Designing a minibinder against an AraC/XylS-type helix-turn-helix protein

The target is an HTH araC/xylS-type domain-containing protein from an unclassified Prevotella, and the sequence used may be just one domain of it. The binder is a 75-residue minibinder.

Target sequence: MMTSTLQIQMDNARTFIHHNYQRMPSLHRLALLVGTNECTLKRCFKQSFGTTVFGYLFNLRMEMAVQLLCNTDEPVSTIGYHLGYEHQSHFCTAFKRKYGVSPSLFRDQQNKAVASA

Starting binder sequence: NSLPEKLKAKLESTMKELGKLSKEDALIVIEGFYIPVFELQEKVKKSGSNDEEAKKIIDEMLDILDDNYLKVMQQ

Modelled complex:
Amino acid sequence: MMTSTLQIQMDNARTFIHHNYQRMPSLHRLALLVGTNECTLKRCFKQSFGTTVFGYLFNLRMEMAVQLLCNTDEPVSTIGYHLGYEHQSHFCTAFKRKYGVSPSLFRDQQNKAVASA
Amino acid sequence: NSLPEKLKAKLESTMKELGKLSKEDALIVIEGFYIPVFELQEKVKKSGSNDEEAKKIIDEMLDILDDNYLKVMQQ
Repeated sequence: MMTSTLQIQMDNARTFIHHNYQRMPSLHRLALLVGTNECTLKRCFKQSFGTTVFGYLFNLRMEMAVQLLCNTDEPVSTIGYHLGYEHQSHFCTAFKRKYGVSPSLFRDQQNKAVASA
Repeated sequence: NSLPEKLKAKLESTMKELGKLSKEDALIVIEGFYIPVFELQEKVKKSGSNDEEAKKIIDEMLDILDDNYLKVMQQ
């Protein structure tokens, strides 16, 4: 059973992730920033949002990757770096596993789909 | 065994072998497991079934993934 204070803290943690997905602090630091401890953060975040902190971060980074690929001309390496991946190969592998195609091919397919609409 | 039980078993055996990988390769492997776990979670949600056992196994897999992510990040 979550108190209203815990609900606010979890909402703040989610908001922090949305504004800081490039350079996430440790779970310990995030917990302190929202006014709780790491154990409580891990348990209550999953209770509130249906996934763990790092699961949430992974999904958010992949969603942002799609937005950047479709809405900017940024190179794939730059997109990976801006999302917090140290290496382009890591970003490209994660993206391909999630979406079935490389970031560059995804962009090419999306550009063709928009042009045909 | 159900699909959630089979996926969890594969996840657990793979996590035991992470120490043989570089930090970057271990992160790639861990991230690779989030994808089928999330797909299974969405399938359970869309089915409308109240399959509490499947939900529990999915939650356990997410915890295992986060715990291993933290462990690898601290290397």

The site is mostly helical. The binder's second helix lies along target Gly55, Phe58, His90 and Arg97, while its third meets target Leu27, Lys42, Lys46, Thr52 and Phe54. All structures and outcomes here are computed predictions, untested by experiment. Each mutant is made from and compared with the best design so far, called the template.

Mutant 1. What does E31K do? Binder Glu31 rests against target Phe58 and His90 and hydrogen-bonds to the histidine. Prediction: a large loss, with no reliable placement of the binder. Lysine reverses the charge and cannot accept a hydrogen bond, which probably makes it a poor partner for His90. The template stays.

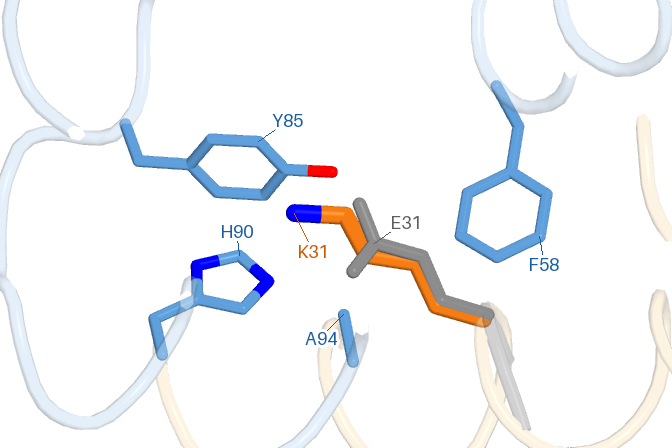
E31K, overlaid on the template's pose near target Phe58 and His90, with the old side chain gray, the new one orange and target residues blue. The close-ups each come from a single predicted structure, whose polar contacts are dashed; the description keeps to bonds found in a majority of the models.

Mutant 2. How does L70E fare? Binder Leu70 makes nonpolar contact with target Leu27 and Phe54. Prediction: the modelled interface improves greatly. Glutamate keeps those contacts and adds a hydrogen bond to the backbone of target Leu27, while binder Met73 now reaches Phe54. Leu27 begins a helix, where exposed backbone NH groups welcome a carboxylate, and this seems to outweigh the like charge of nearby target Glu38. L70E enters the template.

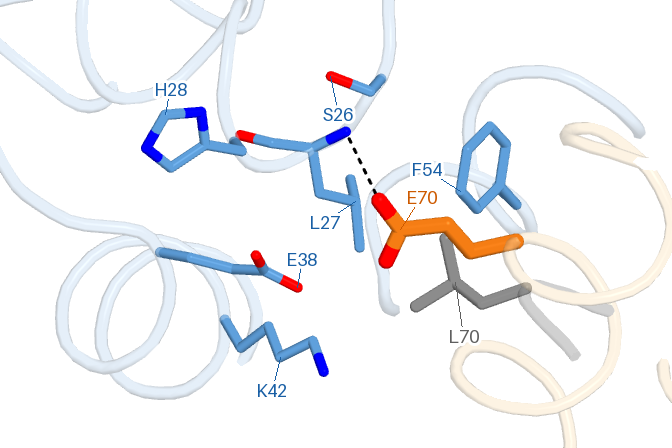
L70E with target Leu27, Glu38 and Phe54.

Mutant 3. What follows from combining I28E and L62Y? Binder Ile28 lies against target His90 and Thr93, and binder Leu62 against target Lys46. Prediction: the pair is deleterious and is dropped. Glu28 keeps its neighbours and hydrogen-bonds to Thr93. Tyr62 moves onto target Thr51 and Thr52, and binder Phe38 loses Thr51. The new ring may crowd that patch, though either replacement could be responsible.

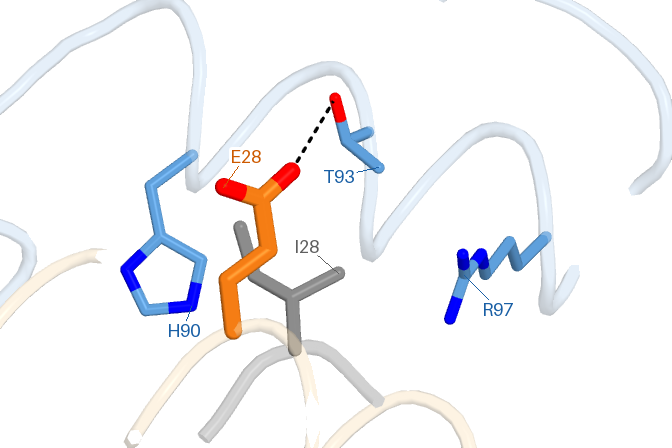
I28E with target His90, Thr93 and Arg97.

Mutant 4. How do Y69R and E70P perform together? Binder Tyr69 leans on target Phe54, and binder Glu70 touches Phe54 and bonds to the target Leu27 backbone. Prediction: the mutant ranks lower, so the template is kept. Arg69 still meets Phe54 but brings positive charge near target Arg61. Pro70 makes no lasting contact, and binder Asp59 loses its salt bridge to target Lys46. Repulsion, the missing backbone bond and proline's strain on a helix could all contribute.

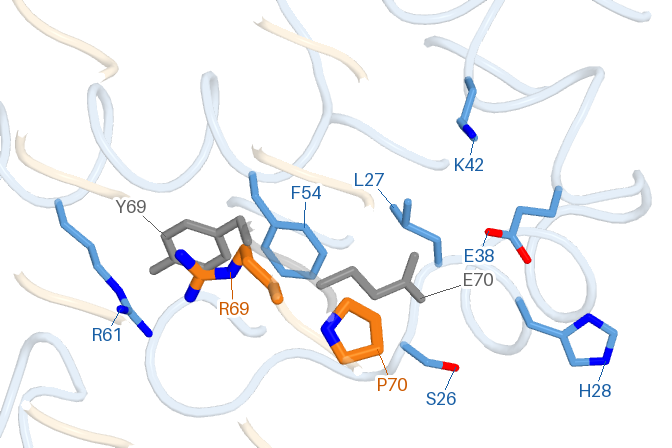
Y69R and E70P with target Leu27, Phe54 and Arg61.

Mutant 5. What is the effect of E31Q? In this template, binder Glu31 sits against target Phe58. Prediction: the modelled interface deteriorates sharply, and Glu31 stays. Glutamine only grazes target Phe58 and Tyr85, and binder Met73 leaves target Phe54. Since glutamine has nearly the shape of glutamate, this result and that of E31K suggest that the negative charge itself matters.

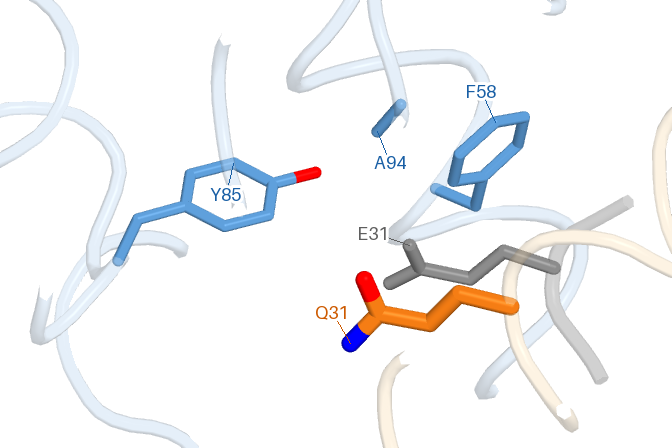
E31Q with target Phe58, Tyr85 and Ala94.

Mutant 6. Where do E24D and F38M lead? Binder Glu24 contacts target His87 and His90, while binder Phe38 covers target Thr51, Gly55 and Asn59. Prediction: the pair is neutral and is not adopted. Asp24 hydrogen-bonds to His87 and still touches His90. Met38 retains only Thr51, but binder Tyr34 gains a hydrogen bond to target Thr52. Both positions may be tolerant, or small gains and losses may cancel.

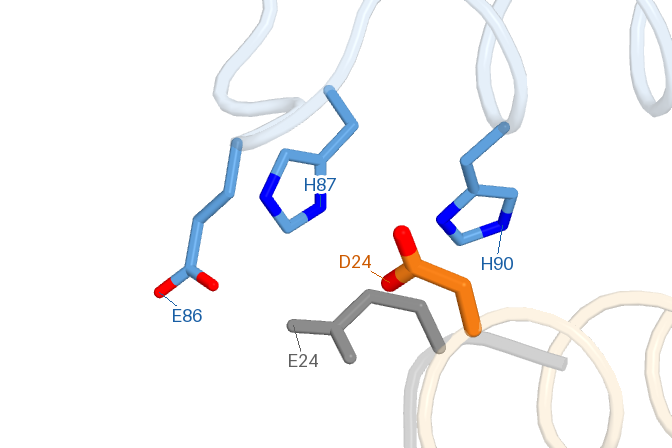
E24D with target Glu86, His87 and His90.

Mutant 7. What happens with E70Y? Binder Glu70 bonds to the backbone of target Leu27 and touches both that residue and Phe54. Prediction: a large loss, leaving the template as it is. Tyrosine keeps only nonpolar contact with Leu27. Binder Asp66 also loses its bond to the target Val53 backbone, and binder Met73 parts from Phe54. The bulky ring probably fails to stand in for the carboxylate and unsettles the helix around it.

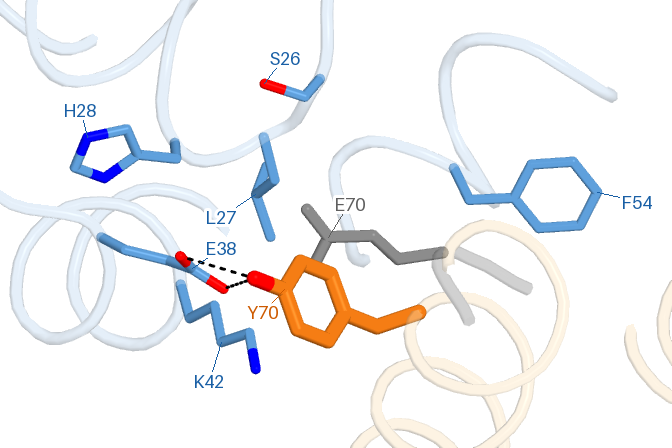
E70Y with target Leu27, Glu38 and Phe54.

Mutant 8. What comes of pairing Y34F with E70I? Binder Tyr34 lies on target Phe54 and Gly55, and binder Glu70 holds the target Leu27 backbone. Prediction: the pair is deleterious and is set aside. Phe34 keeps the same contacts. Ile70 touches target Leu27, Lys42 and Phe54 but has no side-chain group for hydrogen bonding, and binder Asp66 and Met73 lose contacts. Position 70 is the likelier cause, although Y34F is not tested alone.

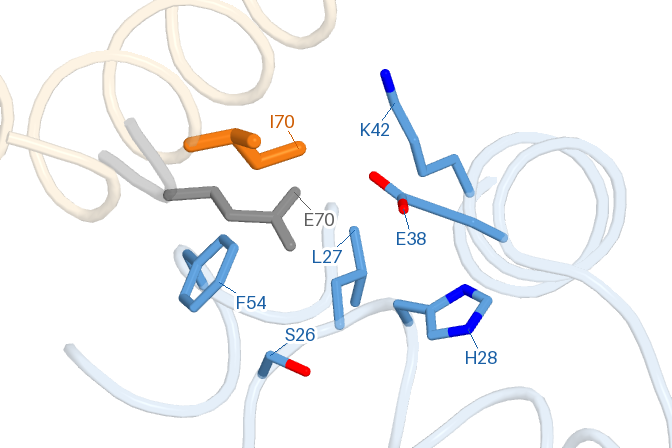
E70I with target Leu27, Lys42 and Phe54.

Mutant 9. How does the design respond to Q41L and D66L? Binder Gln41 hydrogen-bonds to the backbone of target Gly50. Binder Asp66 bonds to target Thr52 and to the backbone of Val53 and Phe54. Prediction: the mutant ranks far lower and is discarded. The model finds no dependable binding arrangement. Leucine side chains can make none of these bonds, which plausibly explains the loss without showing which position matters more.

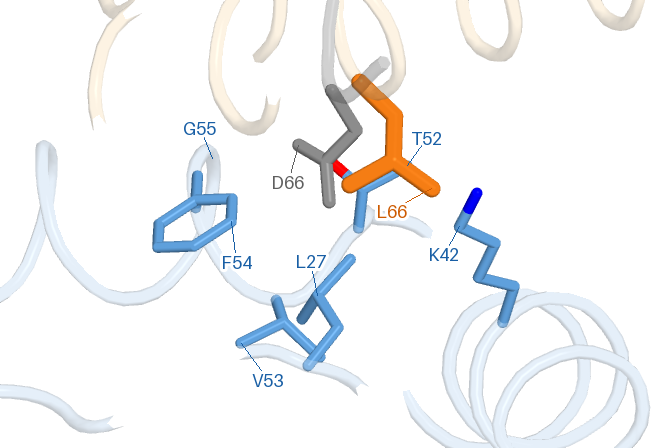
D66L, overlaid on the template's pose, with target Thr52, Val53 and Phe54.

Mutant 10. What does L62F do by itself? Binder Leu62 rests on target Lys46. Prediction: the modelled interface deteriorates, so leucine is retained. Like the tyrosine of mutant 3, phenylalanine shifts to target Thr51 and Thr52, and here binder Met73 loses target Phe54. Both results fit the idea that an aromatic ring at this spot disturbs the seating of the third helix.

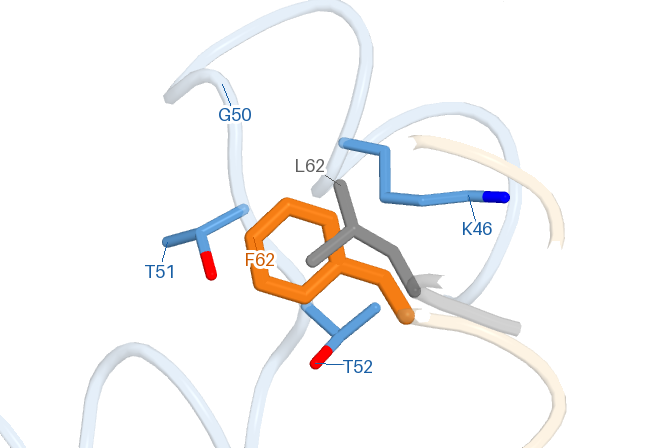
L62F with target Lys46, Thr51 and Thr52.

Mutant 11. What about D66W? Binder Asp66 nestles against target Thr52 and Phe54, hydrogen-bonding to Thr52 and the Val53 and Phe54 backbone. Prediction: strongly deleterious, with the binder's position left uncertain. Val53 starts a target helix, and a small carboxylate is well suited to capping its free NH groups. Tryptophan cannot accept those bonds and is probably too large as well. Asp66 stays.

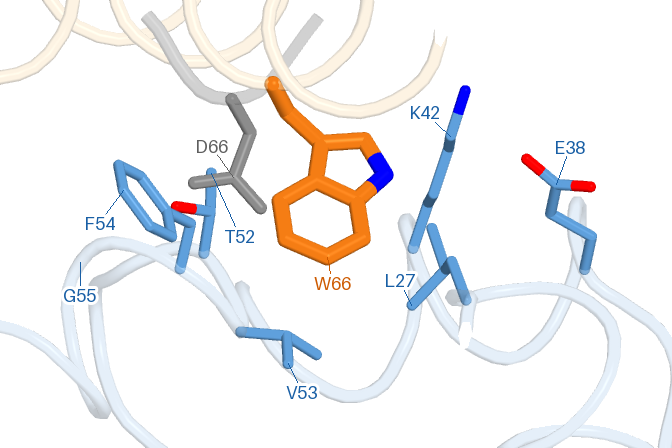
D66W with target Thr52, Val53, Phe54 and Gly55.

Mutant 12. What results from E24K with E42D? Binder Glu24 touches target His87 and His90, whereas binder Glu42 has no persistent contact with the target. Prediction: a gain. Lys24 keeps both histidine contacts and hydrogen-bonds to target Ser89, Asp42 stays clear of the target, and binder Asp66 adds a bond to the target Gly55 backbone. Lysine's reach and its charge near target Glu86 may help, but neither replacement is tested separately. Both join the template.

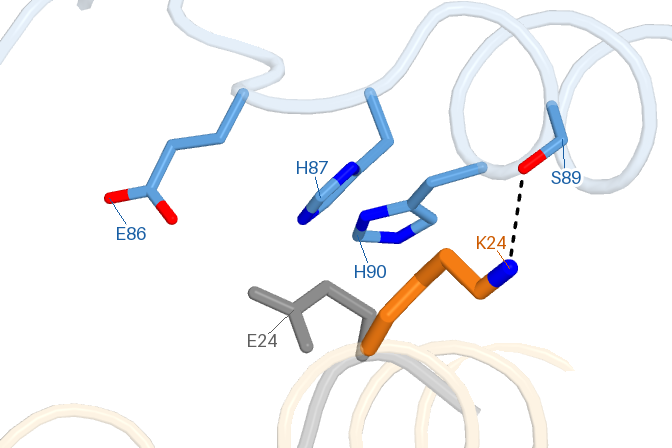
E24K with target Glu86, His87, Ser89 and His90.

Mutant 13. How does F38T compare? Binder Phe38 spans target Thr51, Gly55 and Asn59. Prediction: essentially no change, and Phe38 is kept. Threonine makes no sustained contact, and binder Asp66 loses its bonds to the target Val53 and Gly55 backbone. However, binder Tyr34 bonds to target Thr52, and binder Leu62 meets target Lys46 and Thr52. As with F38M, neighbours appear to compensate for the missing ring.

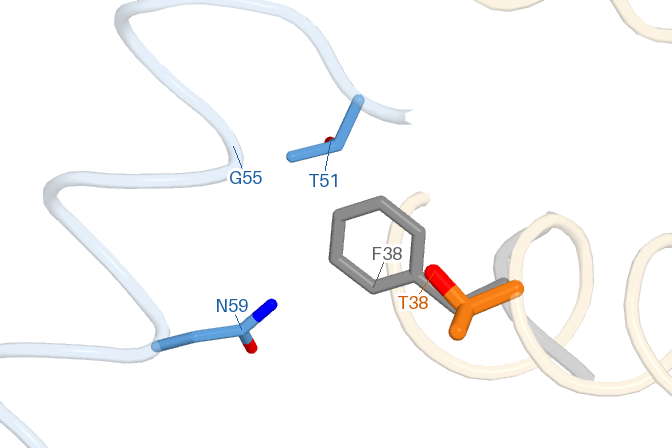
F38T with target Thr51, Gly55 and Asn59.

Mutant 14. What do E31N and F38Y do together? Binder Glu31 touches target Phe58 and bonds to His90, and binder Phe38 lies across target Thr51, Gly55 and Asn59. Prediction: a large loss, and neither is kept. No trustworthy complex emerges. The shorter, uncharged Asn31 is the main suspect, given the earlier results at that position, but a clash from the Tyr38 hydroxyl cannot be excluded.

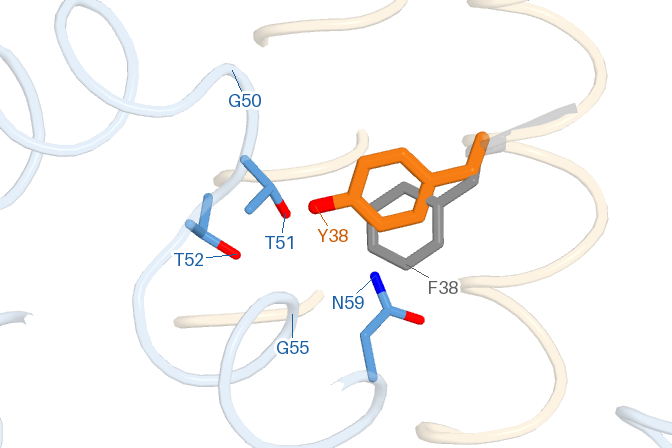
F38Y, overlaid on the template's pose, with target Thr51, Gly55 and Asn59.

Mutant 15. How does D66W behave in the present template? Binder Asp66 now bonds to target Thr52 and the backbone of Val53, Phe54 and Gly55. Prediction: it again ranks far lower and is rejected. The model cannot settle on a bound position, suggesting that the replacements at 24 and 42 do not make up for losing this helix cap.

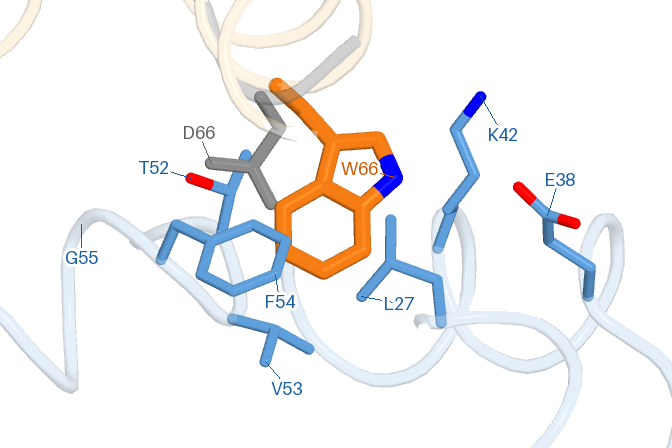
D66W, overlaid on the template's pose, with target Thr52, Val53, Phe54 and Gly55.

Mutant 16. What is the outcome of L27F? The binder's own Leu27 sits against target His90. Prediction: the replacement is beneficial and enters the template. Phenylalanine touches the same histidine and gains no new partner, so the contacts alone do not explain the gain. A broad aromatic face may simply fit the histidine ring better.

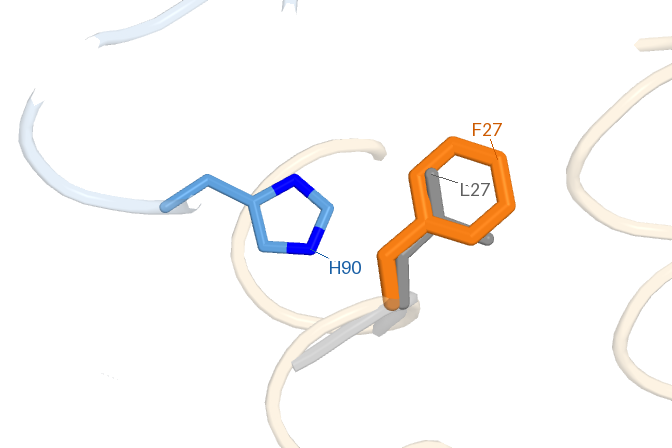
L27F with target His90.

Mutant 17. How do Y69F and E70L fare? Binder Tyr69 contacts target Phe54, while binder Glu70 touches target Ser26 and Leu27 and bonds to the Leu27 backbone. Prediction: the modelled interface deteriorates, and the template stands. Phe69 stays on Phe54, and Leu70 touches Ser26, Leu27 and Phe54 without the hydrogen bond. Binder Lys24 also loses target His90. Undoing L70E probably accounts for the loss, though removing the Tyr69 hydroxyl may contribute.

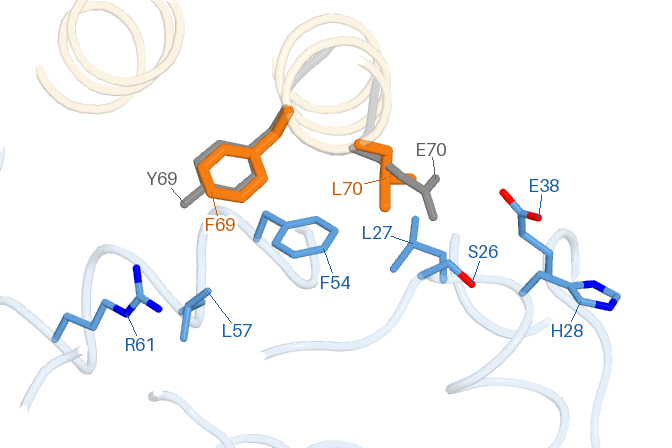
Y69F and E70L with target Ser26, Leu27, Phe54 and Arg61.

Mutant 18. What does D59S do? Binder Asp59 lies against target Lys46 and forms a salt bridge with it. Prediction: the mutant ranks higher and becomes the template. Ser59 stays against Lys46, hydrogen-bonding through both side chain and backbone, and binder Tyr69 gains a bond to target Arg61. Binder Asp63 still pairs with Lys46, so the second negative charge may be dispensable, and the smaller serine may allow a closer fit.

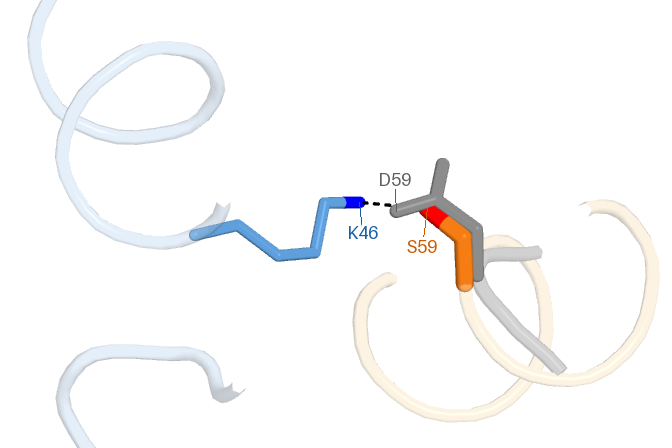
D59S with target Lys46.

The best design overall carries E24K, L27F, E42D, D59S and L70E. It ranks far higher than the starting binder, and its interface is predicted with confidence.

Final binder sequence: NSLPEKLKAKLESTMKELGKLSKKDAFIVIEGFYIPVFELQDKVKKSGSNDEEAKKIISEMLDILDDNYEKVMQQ

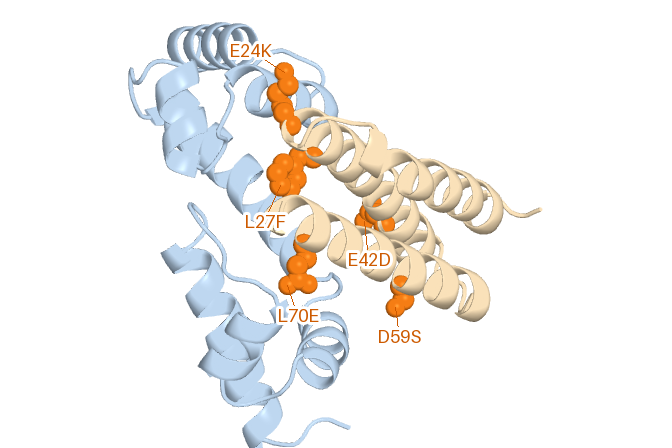
The whole final complex, with the target pale blue, the binder pale orange and side chains that differ from the start shown as orange spheres.

What does this target want from a binder? Above all, the predictions favor three well-placed acidic side chains. Binder Asp66 caps the target helix beginning at Val53, Glu70 bonds to the backbone of target Leu27, and Glu31 sits between target Phe58 and His90.

Around these, the predictions favor phenylalanine at binder position 27 against target His90, and a small polar serine at 59 beside target Lys46. Lysine at 24, reaching target Ser89, is favored in combination with Asp42. Binder Tyr34, Ile35, Tyr69 and Met73 cover target Phe54 and Phe58, while Asp63 and Asp67 pair with target Lys46 and Lys42, though none of these binder positions is tested alone. Position 38 tolerates threonine or, alongside E24D, methionine.

The predictions argue against neutralizing or reversing the charge at binder position 31, placing nonpolar or bulky side chains at 66 or 70, and putting an aromatic ring at 62.